Refining a nanobody against a MADF domain

The target is a MADF domain-containing protein from Neoptera, and the sequence shown may be just one domain of it.

Target sequence: MEWSNETVLQFLDFYEQESLIWKPWLSDHKNRNLVFDAWKRIEKNMGGKYSVTELKKKKDSLMASFRACNNKVKESTKSGAGTEDIHI

The site is mostly helical, with the hydrophobic target residues Val8, Leu12, Trp22, Leu62 and Phe66 alongside the charged Glu16 and Lys58. The binder is a 122-residue nanobody, which meets the site with all three CDR loops and some framework.

Starting sequence: QVQLVETGGGLVQAGGSLRLSCAASGNTSGIFIMGWYRQAPGKQRELVAAILTRGLTRYADSVQGRFTISRDNAKNAVYLQMNSLTPEDTAVYFCNAKQLDSGDTDKTYDYWGQGTQVTVSS

Modelled complex:
Amino acid sequence: MEWSNETVLQFLDFYEQESLIWKPWLSDHKNRNLVFDAWKRIEKNMGGKYSVTELKKKKDSLMASFRACNNKVKESTKSGAGTEDIHI
Amino acid sequence: QVQLVETGGGLVQAGGSLRLSCAASGNTSGIFIMGWYRQAPGKQRELVAAILTRGLTRYADSVQGRFTISRDNAKNAVYLQMNSLTPEDTAVYFCNAKQLDSGDTDKTYDYWGQGTQVTVSS
């Protein structure tokens, strides 16, 4: 199912509020049940239109765009910055 | 379609502060990442900081703790507060925005400002 720009921005808002998913320094980040619960909250907030599996795929696509900009910069620079964001 | 205008660059003494601003105008629908890059003479352009639409941020290791990126939702603007500046921060600073393609949100487009010079004297 194709996502509108508005739906993507709404999803990112819910994703960013769930800091447990993307802050690796939180001890609870390693807790699979709590991370799953955070994804289920996003699923509910999105009206149940997308499964957790679909939400994770969309997050990976959006964060790849974020990482792709870094890759273009890396092709022209020697930088290791931003490696802590593996879980985004 | 998207125009980015940077302001706030200039000359500052080491230890000082500057605040860069970047405003997006035009068709800004679908902009989901904004950020700052810099390029020093003879060096490659590098990421300084980036911010997602709702405030998730990334920083280069060299600026972590000294620089803060923020945004103003009402103005489609991002800011870079630069504290404890050193001569190694001297560079042209470029605003960047990434916009979702309206037909396929797995694709994005990049936009760049013209750049603003920051010079830190010892």

Numbering runs sequentially along each chain, not by an antibody scheme. All structures and binding outcomes here come from computation, and none has been measured. Each round adds mutations to the reference, meaning the best design so far, and is compared with it.

1. What does G55T do in CDR2? It is predicted to boost binding, and the variant becomes the reference. Thr55 keeps the glycine's backbone hydrogen bond to target Glu16. The pose shifts, bringing binder Leu52 and Thr53 against target Leu12, while binder Arg54 stops packing on Glu16. Threonine is less flexible than glycine and may steady the loop in this arrangement.

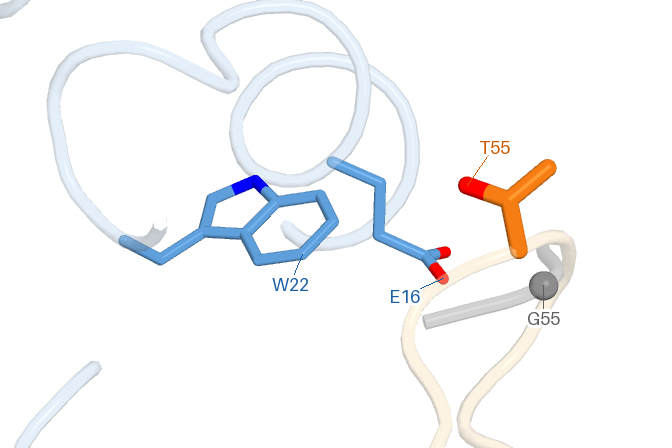
G55T near target Glu16 and Trp22, with the old side chain gray, the new one orange and target residues blue. Only one of the repeated predictions is pictured each time, with dashes for its possible hydrogen bonds; only those that persist from model to model count as bonds in the text.

2. How does F32R + I51F + S102I, one mutation in each CDR, fare? It is expected to be a much weaker binder and is dropped. No reliable pose emerges. Binder Phe32 had rested on target Leu12, Leu62 and Ser65, whereas Ile51 and Ser102 only grazed the target. A charge beside those leucines is a plausible cause, though the three mutations cannot be separated.

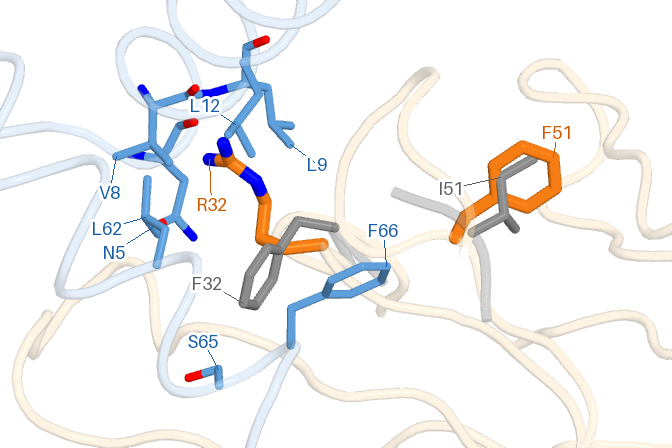
F32R and I51F, laid onto the earlier design's pose, near target Leu12, Leu62, Ser65 and Phe66.

3. What about R54T + R58N in CDR2, with D110E in CDR3? The trio is superior by the score and is carried forward. Thr54 gives up the arginine's salt bridge to target Asp13 and its backbone hydrogen bond to Glu16. Binder Asn58 still packs on target Phe66 but loses hydrogen bonds to the target backbone, and position 110 has no lasting contact before or after. The pose shifts, settling binder Thr55 on target Glu16 and Trp22 as binder Tyr37 stops packing on target Cys69. Shorter side chains may let CDR2 seat better.

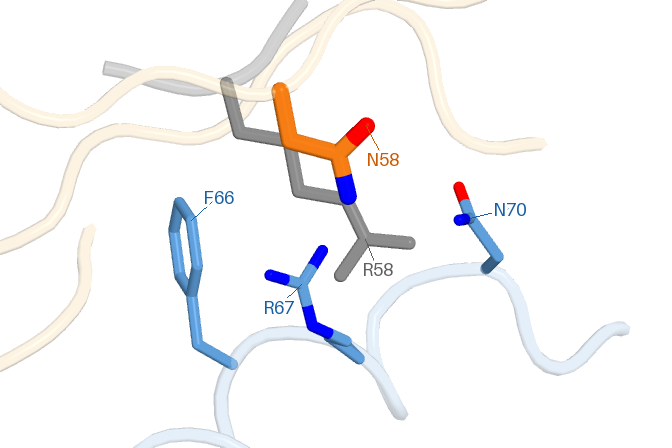
R58N near target Phe66, Arg67 and Asn70.

4. What follows from F32Y in CDR1 plus L56M in CDR2? The pair is predicted to diminish binding, so the reference stands. Met56 keeps the leucine's contacts and adds packing on target Tyr15 and Glu16. Tyr32 stays on target Leu12 and Leu62 but leaves Ser65. Its hydroxyl may suit this largely nonpolar patch poorly, although neither mutation is tested alone.

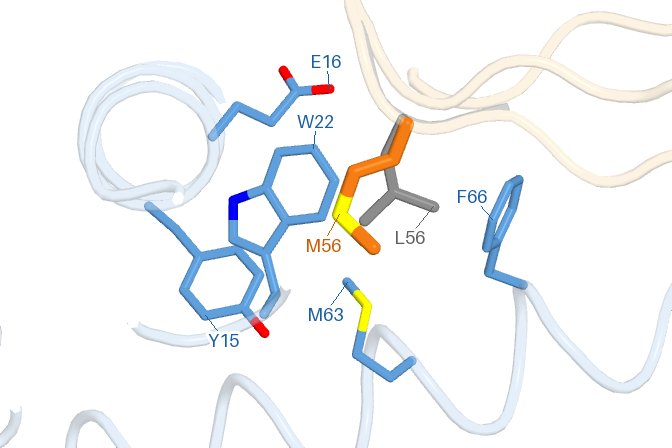
L56M near target Tyr15, Glu16 and Trp22.

5. Does E110N in CDR3 matter? Predicted binding is essentially unchanged, and Glu110 stays. The glutamate has no persistent contact, and the asparagine merely brushes target Thr83 and Asp85, so the charge seems to count for little in this pose.

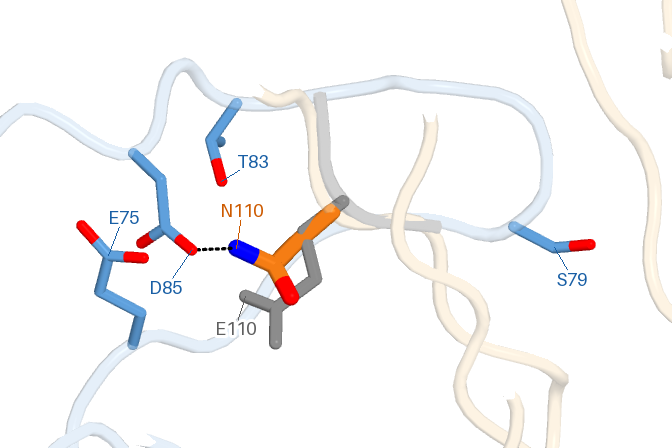
E110N near target Thr83 and Asp85.

6. What happens with T105P in CDR3? Predicted binding falls sharply, and the mutation is rejected. Binder Thr105 packs on target Trp3, Asn5 and Val8 and hydrogen bonds to target Lys58, while proline holds none of these contacts. The missing hydroxyl and a constrained backbone probably both contribute.

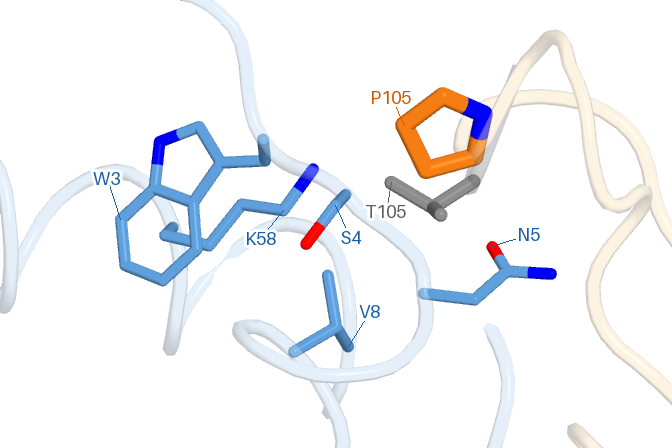
T105P near target Trp3, Asn5, Val8 and Lys58.

7. How does F32Y do alongside K98I in CDR3? The variant is inferior by the score and is set aside. Tyr32 again loses target Ser65, and Ile98 lacks even the lysine's light touch on target Ser65 and Cys69. Binder Ala50 also comes off Cys69, and binder Thr55 off target Trp22, suggesting a looser fit overall.

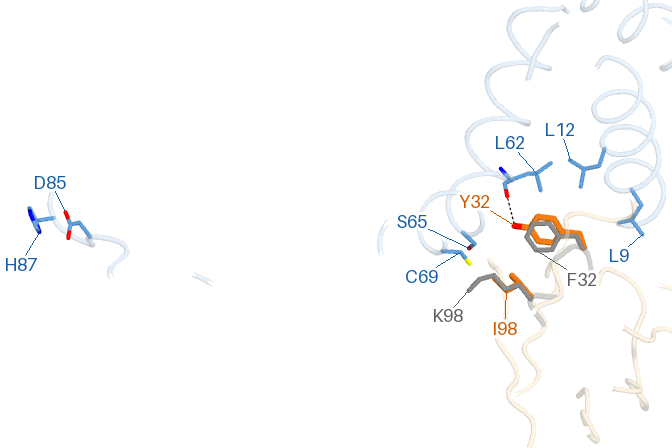
F32Y and K98I near target Leu12, Leu62, Ser65 and Cys69.

8. And with another CDR3 mutation, as F32Y + K98I + T108V? This is also expected to be a weaker binder than the reference, which remains. Tyr32 now hydrogen bonds to target Ser65 and the backbone of Leu62, while Ile98 only skims Ser65. Val108 packs on target Ile86, which the threonine just grazed. These added contacts do not explain the loss, and show that more hydrogen bonds need not mean a better design.

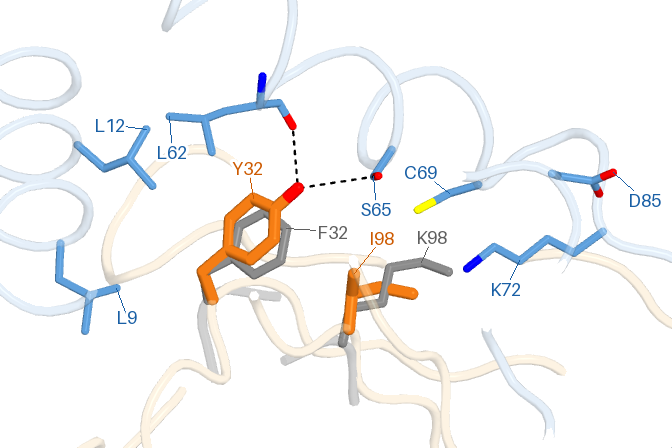
F32Y and K98I near target Leu12, Leu62, Ser65 and Cys69.

9. What is the effect of L52I + N58E, both in CDR2? They are predicted to diminish binding greatly and are discarded. Ile52 keeps target Leu12 and Phe66 but loses the leucine's contact with Met63. Binder Glu58 packs on Phe66 as the asparagine did. The pose shifts, and binder Thr55 leaves target Trp22. Isoleucine's branching near the backbone, or a negative charge against an aromatic ring, could be responsible.

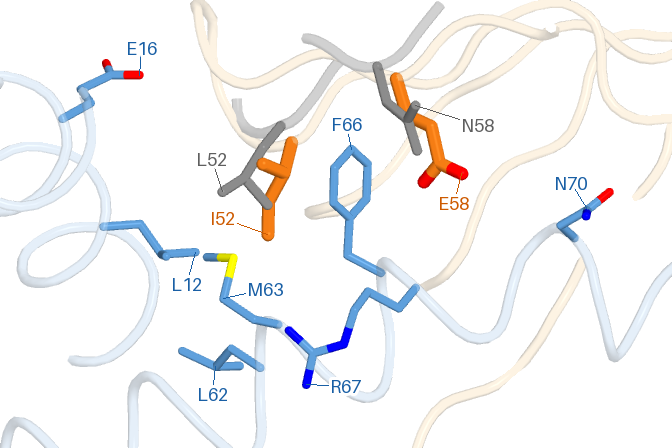
L52I and N58E near target Leu12, Met63 and Phe66.

10. Where does F32T + N58Y lead? The result is far inferior by the score and is not kept. With no dependable pose, there are no new contacts to inspect. Threonine may be too small to replace binder Phe32 on target Leu12 and Leu62, or tyrosine too bulky where binder Asn58 meets target Phe66.

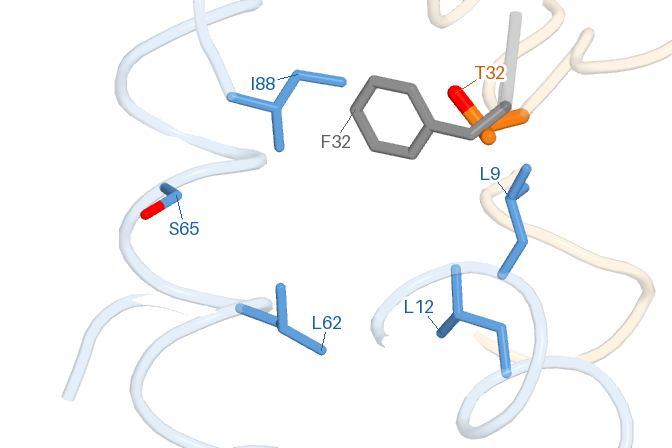
F32T near target Leu12, Leu62 and Ser65.

11. How about F32L + K98P? A much weaker binder is expected, and the reference is unchanged. Again the complex cannot be modelled with confidence. Leucine is hydrophobic but lacks the flat ring that lay on the target leucines. Binder Lys98 had only faint contacts, but proline there could distort the base of CDR3, so either mutation may be at fault.

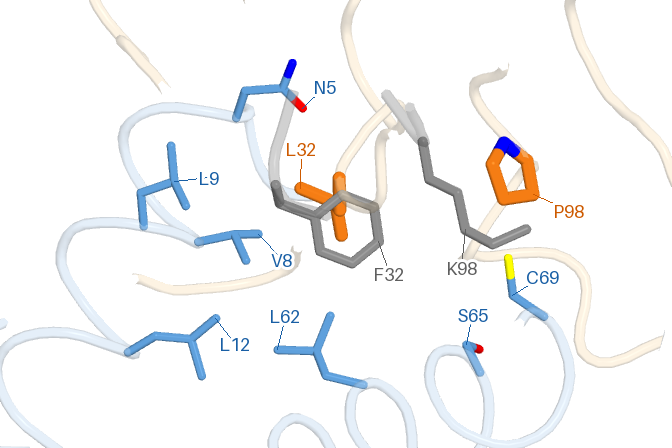
F32L and K98P near target Leu12, Leu62, Ser65 and Cys69.

12. What comes of L100N + Y111N in CDR3? Predicted binding drops steeply, so neither is adopted. Binder Leu100 packs on target Asn5 and Val8 and makes a backbone hydrogen bond to Asn5, whereas Asn100 barely reaches them. New contacts elsewhere, including a hydrogen bond from binder Ser29 to Asn5, do not compensate. Lost hydrophobic packing is the likely cost. Position 111 has no steady contact either way, but might support the loop.

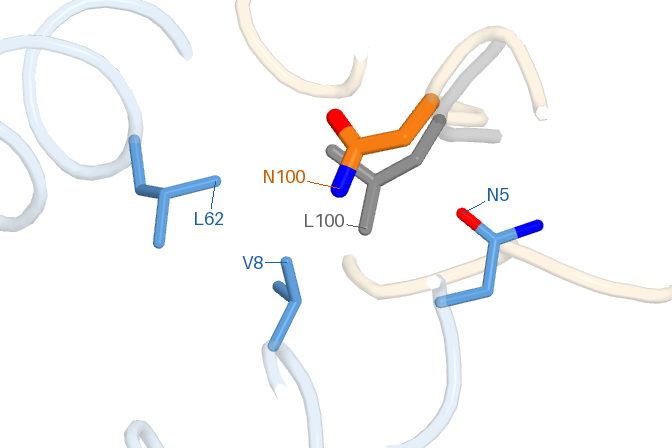
L100N near target Asn5, Val8 and Leu62.

13. What if two earlier mutations are combined as L56M + T108V? This design is expected to be a stronger binder and becomes the reference. Met56 loses the backbone hydrogen bond to target Glu16 but extends its packing from Trp22 to Tyr15 and Met63. Val108, like the threonine, touches the target only lightly. Flexible methionine plausibly fits this aromatic patch well, though the credit cannot be divided. The result also points to F32Y as the burden in round 4.

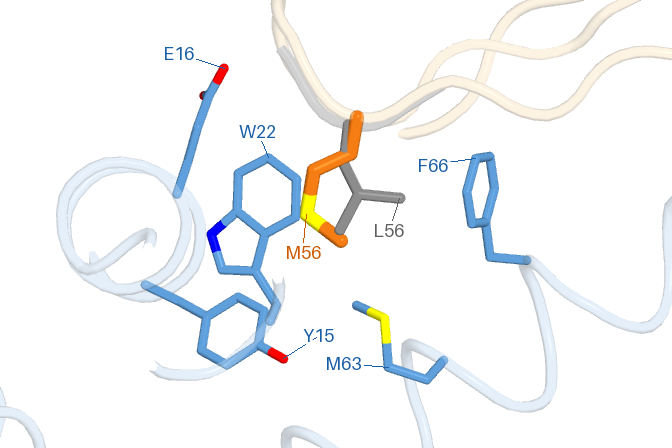
L56M near target Tyr15, Trp22 and Met63.

14. How does T105P behave in this reference? It is again far inferior by the score, and Thr105 stays. Proline loses the packing on target Trp3 and Val8 and the hydrogen bond to target Lys58. Neighboring binder Asp106 also loses its salt bridge to that lysine. A new one between binder Lys107 and target Asp85 is apparently no substitute.

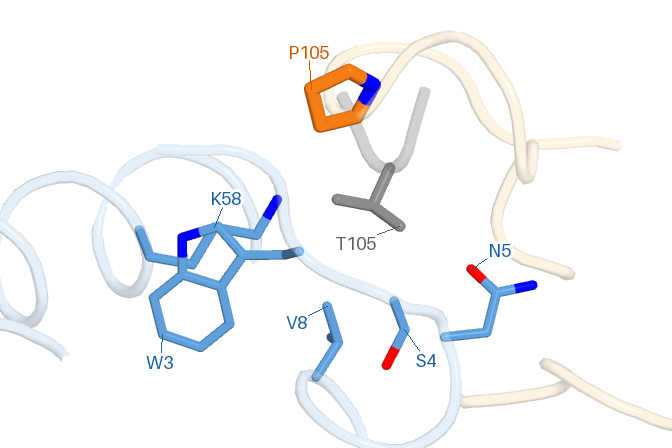
T105P near target Trp3, Val8 and Lys58.

15. And F32Y + K98I on the same background? The pair is predicted to diminish binding and is left behind. Tyr32 trades packing on target Ser65 for a hydrogen bond to the Leu62 backbone. Ile98 loses the packing that the lysine now makes on target Cys69. Binder Tyr37 and Arg45 come off target Val73, and binder Ala50 off Cys69, so the framework side seems to loosen.

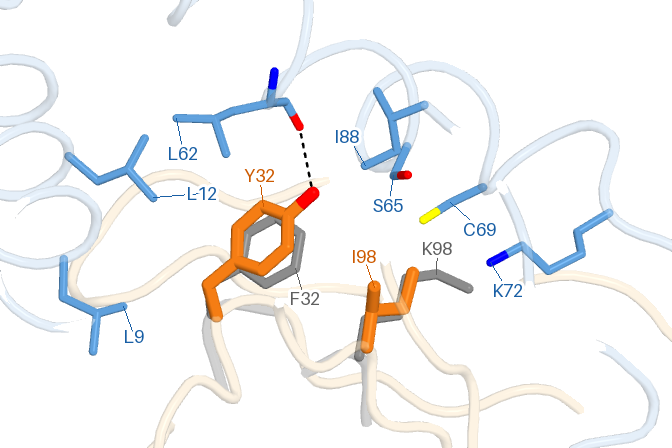
F32Y and K98I near target Leu62, Ser65 and Cys69.

16. What does I33A in CDR1 do together with K98I? The combination is predicted to boost binding and is kept. Ala33 retains target Phe66 but releases Ser65, and Ile98 packs on target Cys69 as the lysine did. The pose shifts: binder Ala50 gains Phe66, Val108 gains Ser65 and Glu110 gains Cys69. Binder Phe32 leaves target Leu62 and Ser65, and Tyr37 leaves target Val73. The smaller alanine may make room for this reseating. K98I is evidently acceptable here, which casts further suspicion on its earlier partner, F32Y.

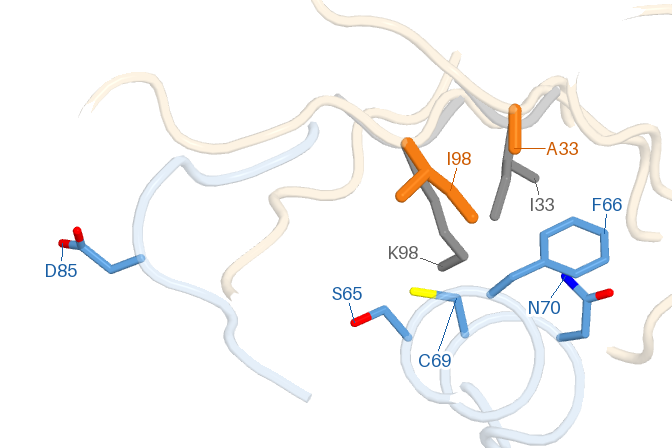
I33A and K98I near target Ser65, Phe66 and Cys69.

The round 16 design is the best overall, carrying I33A + R54T + G55T + L56M + R58N + K98I + T108V + D110E. It has a confidently modelled interface and is expected to be a much stronger binder than the start.

Final sequence: QVQLVETGGGLVQAGGSLRLSCAASGNTSGIFAMGWYRQAPGKQRELVAAILTTTMTNYADSVQGRFTISRDNAKNAVYLQMNSLTPEDTAVYFCNAIQLDSGDTDKVYEYWGQGTQVTVSS

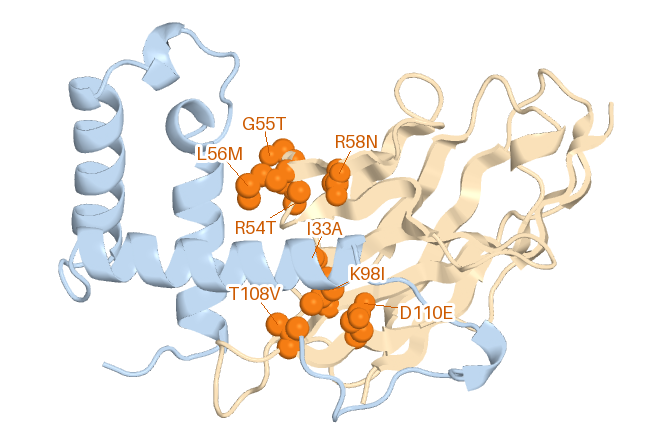
The final complex, with the target pale blue, the binder pale orange and side chains that differ from the start as orange spheres.

What does this target want from a binder? The predictions favor hydrophobic side chains on its helices: binder Phe32 on target Leu12, Leu52 on Leu12, Met63 and Phe66, Met56 on Tyr15 and Trp22, and Leu100 on Val8. They also favor a small residue at binder position 33 paired with isoleucine at 98, beside target Phe66 and Cys69.

Short polar side chains supply hydrogen bonds in the final model. Binder threonines 53 to 55 engage target Glu16, binder Asn58 meets target Asn70, and binder Thr105 and Asp106 hold target Lys58. Binder Glu110 and the framework reach the target loop around Lys74, though the value of those contacts is untested.

The clearest thing to avoid is proline at binder position 105. Every variant replacing binder Phe32 also scores worse, even with tyrosine, although each carries other mutations. With the same caveat, the predictions disfavor isoleucine at 52, glutamate or tyrosine at 58, proline at 98 and asparagine at 100.